# Variants of a minibinder against RibD

The target was the bacterial riboflavin biosynthesis protein RibD.

Target sequence: MDEHWMARSLDIARGARPHPNPRVGAVVVDVNGESAGEGSHAGPGSPHAEVVALDSAGASARGGTIYVTLEPCTHVGRTPPCVDAIVAAGIRRVVVAVEDPDVRVAGGGIEALRTAGLDVEVGLMEHEAETLDPGYFHHRRTGRPMVTLKAAATLDGQVAALDGSSQWITDEIARMDAHRLRAGADAVMVGAGTLRVDDPRLDVRLEDYTGPQPVPILVAGARPIPPDARLLARDPIVLTPTALKGVDTIVAPGNGVVDLRLGLEALGRRGIVDVLVEGGPRLAASLLSEDLVDRMVLYLGARLAGGAGKTVFAGEFATLSQSRRVRITHISTVGTCVKIEATLEDD

Starting binder sequence: SETERQIAEVKELIRIAYEIQEALEEEFDKKADEIFKIRKAGAGDEGEKRIKELLIQLAVLDVQIVSIFILIHELKVRLRELEEMAQ

Predicted starting complex, target first:
């Protein structure tokens, strides 16, 4: 019974578009074991999922159980804290899928409910709840954004190391899917070599897309950024070893190059919770060598490029060449391409 | 000891590999910057020919840079193994 109602709460959460807030769903079950109210969080300025569900349940909430995908808040904001609303509704039992990873609030809601005399269970379908917003949980636990490395290669492993050639590797449907990856990220990151060779914009160019554009991030070395680069018109954040005039800079000094861990920590302090890295091979290799890649998305195009000495799939696609193991989480087709999704194993 | 000597040797190889990496990346950056400048200036027939030559050279440099990065990674793994043996 509990798993049924938590699964329902997760389904409700998945349907919400609360960005930049995490997805939260809630279900109120009455004393007879019947659904009495449901809710999700719609976004900043909107009520929390618990409040929506409790309002829907009305008097039927008294003596009942509330299932919620994320720990209820104790903060006073534009609405009363969720803990107070749950207690005032006469709820007797609270089932929480996952504790809020935010160190400022973690455990506080659970403790407040228990102190008020409610029966609180935590951890039901915790893993599933974490998958609602993996960037949010990663960011709160590590202080850094979740890093997804995107790559494209031919079926025989030639990497599109020169960004202008990625078009010949993948078809239009796969390229649209890559733009959907951009649309789902807080930020999109490239290295200075890619900037100079491709002069990219890093924007989402889907016909019907009206959502927010990702923040462009440039990893720059000590060399000046070309002043007429198209990316500069998009107000990028520039990670550099030394301060630069006239641009939004995060200074992350390393040994003559950017310290990527410090840079990612600074991006996290700015509230960026996930980053899509679109190359090139040197930035990818640097991130992998520092254990800073959390996820990978690989598009394999339906092409055999061949070529003596030019295919370095294991080398140019550093994941395999670094002897690191990955866990493949999903394989699908996108147009004529194979899309492989994987996580890097740190545990 | 022999293990301590091997640690010193691997550390020196890592240092040399980083020097090689820096030189290759500097060469890459120079050629990439030339491509950018030619495109912004409006490449003619000679400019497009030069860009094509540079792209080939960049592809070779990319292979070399990734290869040296792999070597550094392997040396670091070996160093960690040796340091654990010495403890």
């Amino acid at each position: 019974m509990d798993e049924h109602w938590m699964a329902r709460s997760l389904d409700i959460a998945r349907g919400a578009r609360p960005h930049p807030n995490p997805r939260v769903g809630a279900v109120v079950v009455d004393v007879n074991g019947e659904s009495a109210g449901e809710g999700s969080h719609a976004g900043p300025g909107s009520p929390h999922a618990e409040v929506v569900a409790l309002d829907s349940a009305g008097a039927s909430a008294r003596g009942g159980t509330i299932y919620v995908t994320l720990e209820p808040c104790t903060h006073v904001g534009r609405t009363p804290p969720c803990v107070d609303a749950i207690v005032a509704a006469g709820i007797r039992r609270v089932v929480v899928a996952v504790e809020d990873p935010d160190v400022r609030v973690a455990g506080g809601g659970i403790e407040a409910l228990r102190t008020a005399g409610l029966d609180v269970e935590v951890g039901l379908m915790e893993h599933e709840a974490e998958t609602l917003d993996p960037g949010y949980f990663h960011h709160r636990r590590t202080g850094r954004p979740m890093v997804t490395l995107k790559a494209a290669a031919t079926l025989d492993g030639q990497v599109a190391a020169l960004d202008g050639s990625s078009q010949w590797i993948t078809d239009e449907i796969a390229r649209m899917d890559a733009h959907r990856l951009r649309a789902g990220a807080d930020a999109v990151m490239v290295g200075a070599g890619t900037l100079r060779v491709d002069d990219p914009r890093l924007d989402v160019r889907l016909e019907d897309y009206t959502g927010p554009q990702p923040v462009p991030i440039l990893v720059a070395g000590a060399r000046p950024i070309p002043p007429d680069a198209r990316l500069l018109a998009r107000d990028p954040i520039v990670l550099t070893p030394t301060a630069l005039k006239g641009v939004d800079t995060i200074v992350a000094p390393g040994n003559g190059v950017v310290d990527l861990r410090l840079g990612l920590e600074a991006l996290g302090r700015r509230g960026i919770v996930d980053v899509l890295v679109e190359g090139g091979p040197r930035l990818a290799a640097s991130l992998l060598s520092e254990d800073l890649v959390d996820r990978m998305v690989l598009y394999l195009g339906a092409r055999l490029a061949g070529g003596a000495g030019k295919t370095v799939f294991a080398g140019e696609f550093a994941t395999l060449s670094q002897s690191r193991r990955v866990r493949i989480t999903h394989i699908s087709t996108v147009g004529t391409c194979v899309k492989i999704e994987a996580t890097l194993e740190d545990d | 000891s022999e293990t301590e000597r091997q640690i010193a040797e691997v550390k020196e190889l890592i240092r040399i590999a980083y020097e090689i990496q820096e030189a290759l990346e500097e060469e890459f950056d120079k050629k990439a910057d030339e491509i950018f400048k030619i495109r912004k200036a409006g490449a003619g027939d000679e400019g497009e020919k030069r860009i094509k030559e540079l792209l080939i050279q960049l592809a070779v440099l990319d292979v070399q840079i990734v290869s040296i990065f792999i070597l550094i990674h392997e040396l670091k793994v070996r160093l960690r193994e040796l340091e654990e043996m010495a403890q």

Every structure and every effect on binding described here came from computation, not from experiment.

1. The first design placed A32L and F36Y in helix 1 of the starting binder, the initial template, which had no reliably predicted position on the target. It ranked lower and was set aside. Its own placement was also uncertain, so contacts could not explain the result.

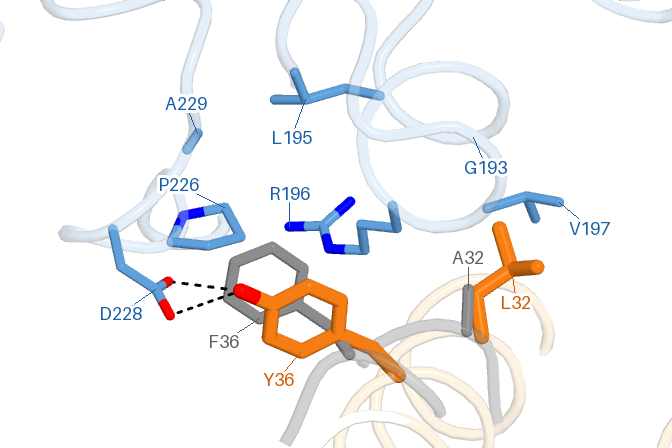
Binder mutations A32L and F36Y near target R196, V197 and D228, with old side chains in gray, new ones in orange and target residues in blue. These views use one predicted model apiece and draw its polar contacts as dashes; the description keeps to bonds found in a majority of the models.

2. A32L was next paired with I65W in helix 2, again with no dependable contacts to start from. This design also ranked lower and could not be placed reliably. The shared leucine may have been too large, but it was never tested alone.

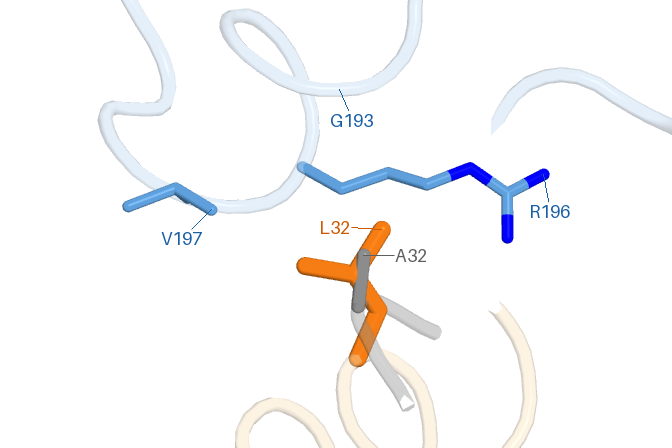
A32L near target G193, R196 and V197.

3. F69I replaced an aromatic ring in helix 2, whose contacts were unknown, with a smaller, branched side chain. The design ranked far higher and became the template. The binder now had a well-defined position, with I69 against target R282 and A285. Isoleucine probably fitted this helical surface where phenylalanine had been too bulky.

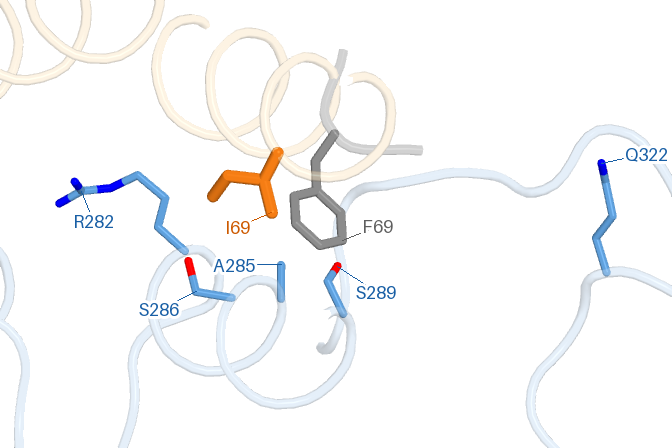
F69I near target R282, A285 and S289.

4. F28Y added a hydroxyl to a helix 1 ring that rested on target R282. The rank hardly moved, and the template was kept. Y28 lay against the same arginine, suggesting that either ring could serve.

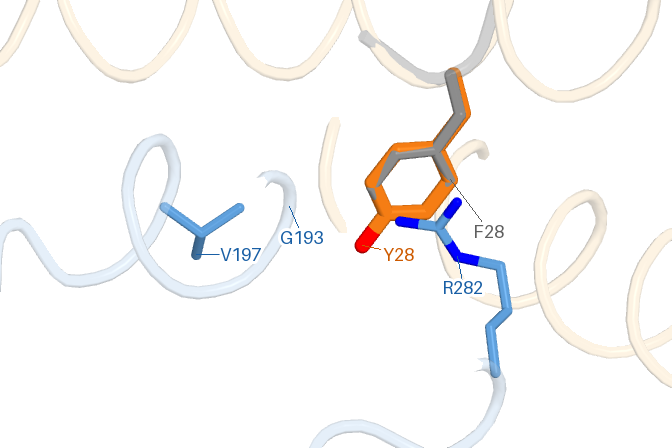
F28Y near target G193, V197 and R282.

5. E74D shortened an acidic side chain in helix 2 that only grazed target Q322. The design ranked level with the template and was not adopted. D74 made no lasting target contact, so the original touch had probably contributed little.

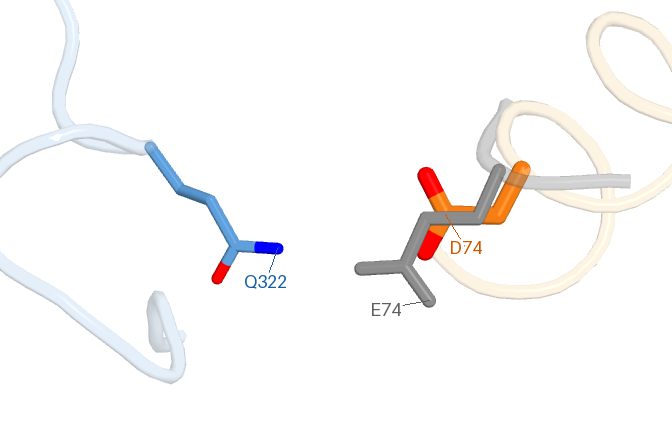
E74D beside target Q322.

6. K40A and H73L removed a polar side chain from each helix. Binder K40 had formed a salt bridge with target D199 and a hydrogen bond to the backbone of target D228, while binder H73 had bonded to the backbone of target S289. The design ranked far lower and was dropped. It no longer had a reliable placement, perhaps because alanine and leucine side chains cannot make these widely separated polar links. The share of each mutation remained unknown.

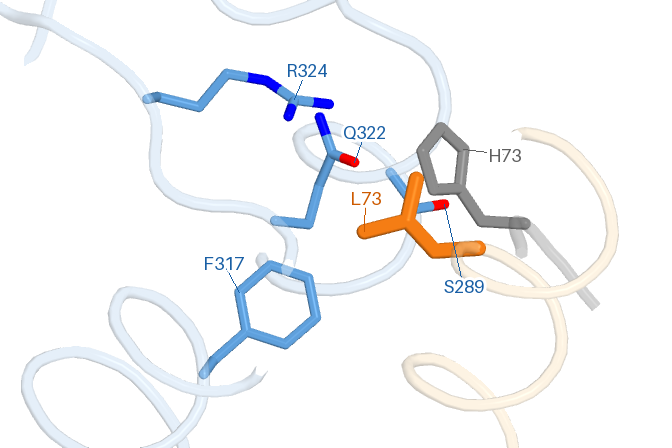
H73L near target S289, F317 and Q322.

7. F36L was combined with I70S. Binder F36 had covered target R196, D199, P226, D228 and A229, whereas binder I70 had only brushed target G315 and E316. The pair ranked lower, leaving the template unchanged. S70 kept the light contact, but L36 lost steady contact with the target and nearby salt bridges rearranged. Loss of the ring's packing was the likelier cause, though it was not isolated.

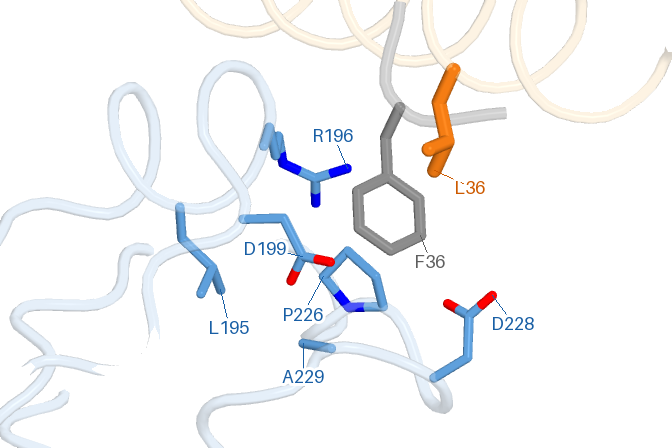
F36L near target R196, D199, P226 and D228.

8. F36M altered the same ring, together with D33S, which removed an aspartate bridged to target R196 and R223. The result ranked below the template and was discarded. S33 had no stable target contact and M36 scarcely reached target R196, although binder D29 gained a salt bridge to target R223. Lost charge pairing, lost packing or both could have accounted for the decline.

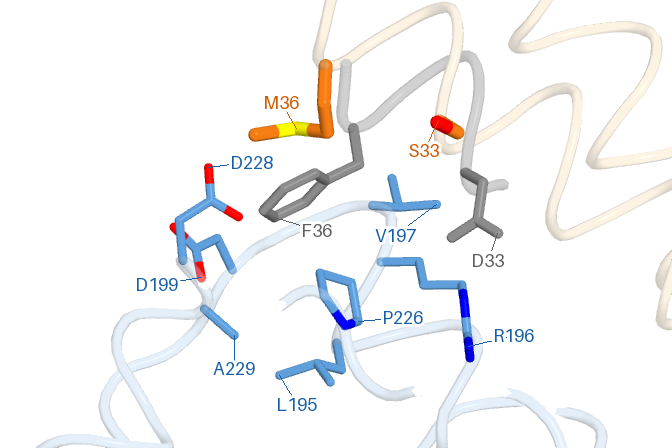
D33S and F36M near target R196, D199 and D228.

9. F36H alone put a smaller, polar ring into the patch between target R196 and A229. The design ranked about the same, and F36 stayed. H36 formed a hydrogen bond to target D228, which may have offset the lost packing. Binder K40 lost its salt bridge to target D199 and its bond to the target backbone, so those links appeared dispensable in this setting.

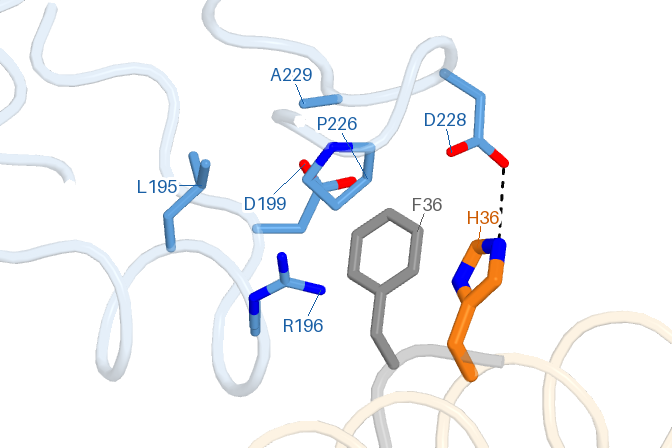
F36H near target R196, P226 and D228.

10. K37Y changed a helix 1 lysine with no steady target contact, and I56A trimmed a helix 2 residue that just reached target L162. This design ranked higher, and both mutations entered the template. Y37 lightly touched target P226 and P227, while A56 made no lasting contact. Aromatic rings often sit well against prolines, but so faint a contact was a weak explanation, and neither mutation could be credited alone.

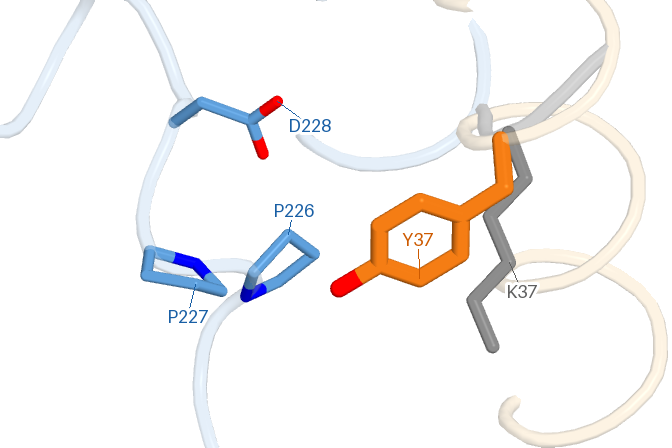
K37Y near target P226, P227 and D228.

11. Q21L and K76Y replaced a glutamine lying against target V257 and a lysine paired with target E290. The design ranked lower and was not retained. L21 only skimmed target V257, Y76 only skimmed target N255, and binder Y18 and D29 also lost interactions. Removal of the K76 salt bridge was a plausible cause, though L21 may have contributed.

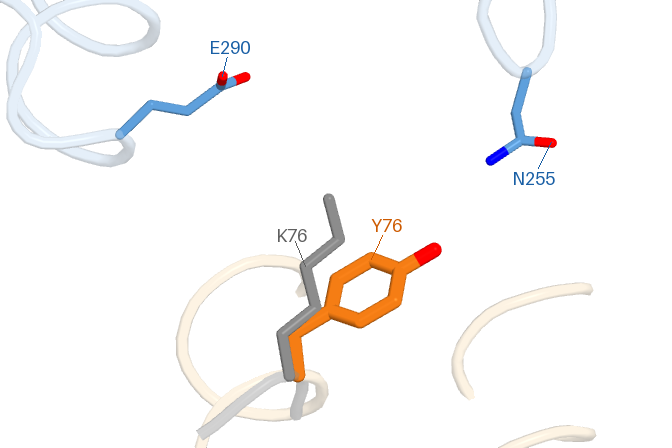
K76Y near target N255 and E290.

12. F28Y was tried again on the newer template, where F28 still lay on target R282. Once more the rank was essentially unchanged, and phenylalanine remained. Y28 reached target G193 as well as R282, but the added contact brought no evident benefit.

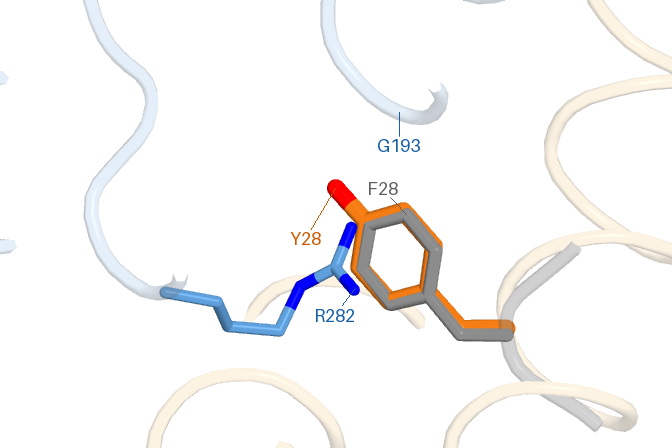
F28Y near target G193 and R282.

13. Y37Q and I69P changed the tyrosine at the edge of target P226 and P227 and the isoleucine seated on target R282 and A285. The design ranked far below the template and was rejected. Neither new residue held a target contact, and binder Y18 and Q21 lost their packing against target V257. Proline lacks a backbone amide hydrogen and probably disturbed helix 2 at a sensitive position, although Y37Q could have added to the loss.

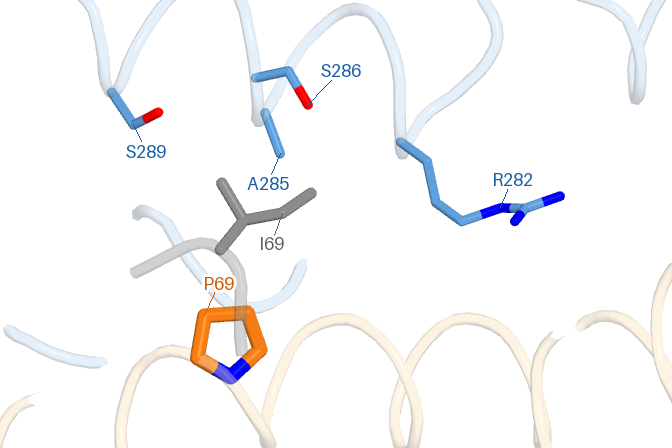
I69P near target R282, A285 and S286.

14. Q21V put a short, branched side chain in place of the glutamine resting on target V257. The rank held steady, and the template stood. V21 made only marginal contact there, while binder E25 gained a salt bridge to target R282 and binder K30 and D33 lost packing against target R223. These shifts may have roughly cancelled.

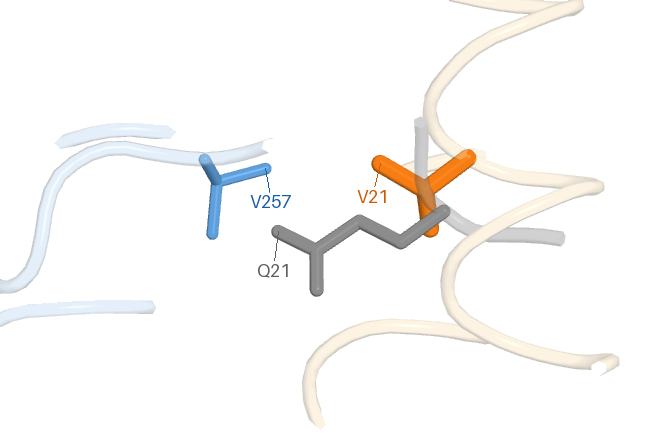
Q21V beside target V257.

15. E22V replaced a helix 1 glutamate that lay against target G256. The design ranked higher and became the template. V22 sat on the same glycine, binder E25 formed a salt bridge with target R282, and binder F28 gained packing against target G193. A compact nonpolar group probably suited this target loop better than a carboxylate, which is costly to shield from water. The E25 bridge was a less likely explanation, since it had also appeared with Q21V.

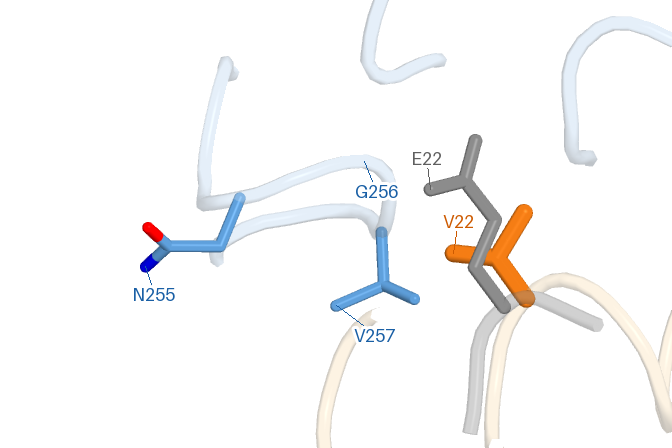
E22V near target N255, G256 and V257.

16. E74R reversed the charge of a residue that, in this template, lay against target Q322 and formed a hydrogen bond with it. The design ranked neither clearly higher nor lower, so E74 was kept. R74 bonded to the backbone of target E316 instead, apparently an even exchange at a tolerant position.

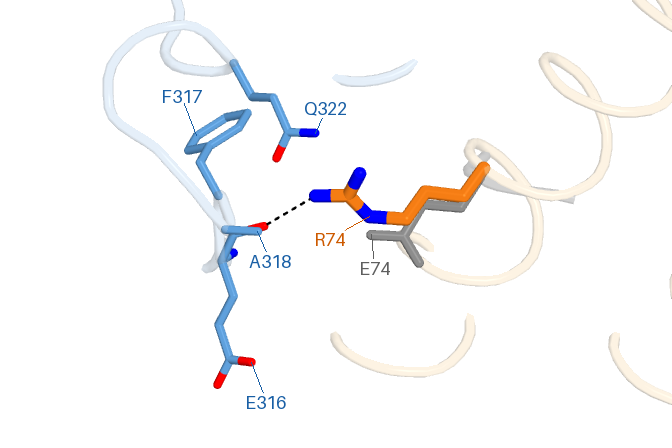
E74R near target E316 and Q322.

17. E25M exchanged the glutamate bridged to target R282 for a flexible, nonpolar side chain. Its rank was similar to the template's, and it was not carried forward. M25 settled against target V257, where hydrophobic contact may have made up for the salt bridge.

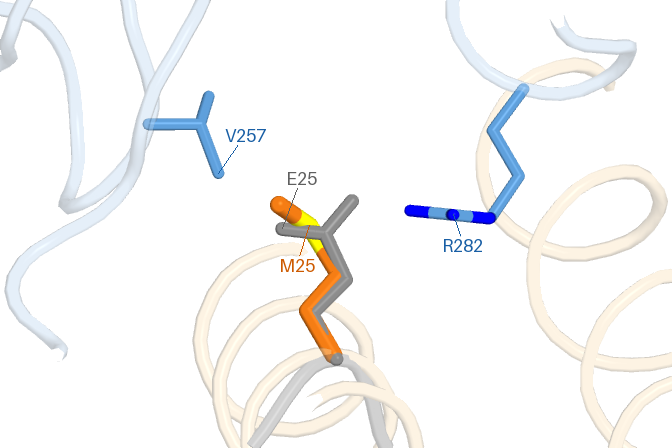
E25M near target V257 and R282.

The best design overall was design 15, which carried E22V, K37Y, I56A and F69I. It ranked far higher than the starting binder and had a confidently predicted interface.

Final binder sequence: SETERQIAEVKELIRIAYEIQVALEEEFDKKADEIFYIRKAGAGDEGEKRIKELLAQLAVLDVQIVSIIILIHELKVRLRELEEMAQ

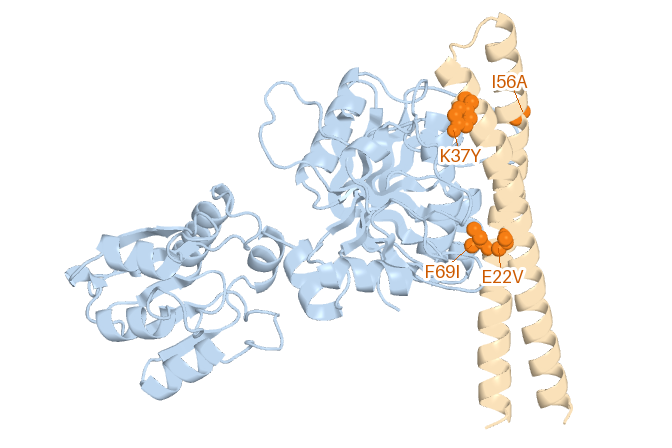
The whole final complex, with the target in pale blue, the binder in pale orange and the side chains that differ from the start as orange spheres.

Against this target, the predictions favored compact, nonpolar side chains at two binder positions: isoleucine at 69, against target R282 and A285, and valine at 22, against target G256. Each raised the rank on its own, I69 by a wide margin. Y37 and A56 were favored as a pair. Binder F28, I65 and V66 added packing around target R282, and position 28 accepted tyrosine equally well. At position 36, phenylalanine or histidine kept contact with the target loop around D228, whereas leucine, methionine and tyrosine appeared only in lower-ranked double mutants.

The modelled interface also matched charge with charge. Acidic binder residues E26, D29 and D33 faced the target's R196 and R223, and binder D62 paired with target R282, while binder K40 and K76 met target D199 and E290. Binder H73 supplied a hydrogen bond to the backbone of target S289. Binder positions 25 and 74 tolerated the substitutions tried, and position 21 accepted valine. The predictions argued against phenylalanine or proline at 69 and against removing the polar groups at 40 and 73 together. More tentatively, because each came with a second mutation, they disfavored enlarging A32 or I65 and giving up the charge of D33 or K76.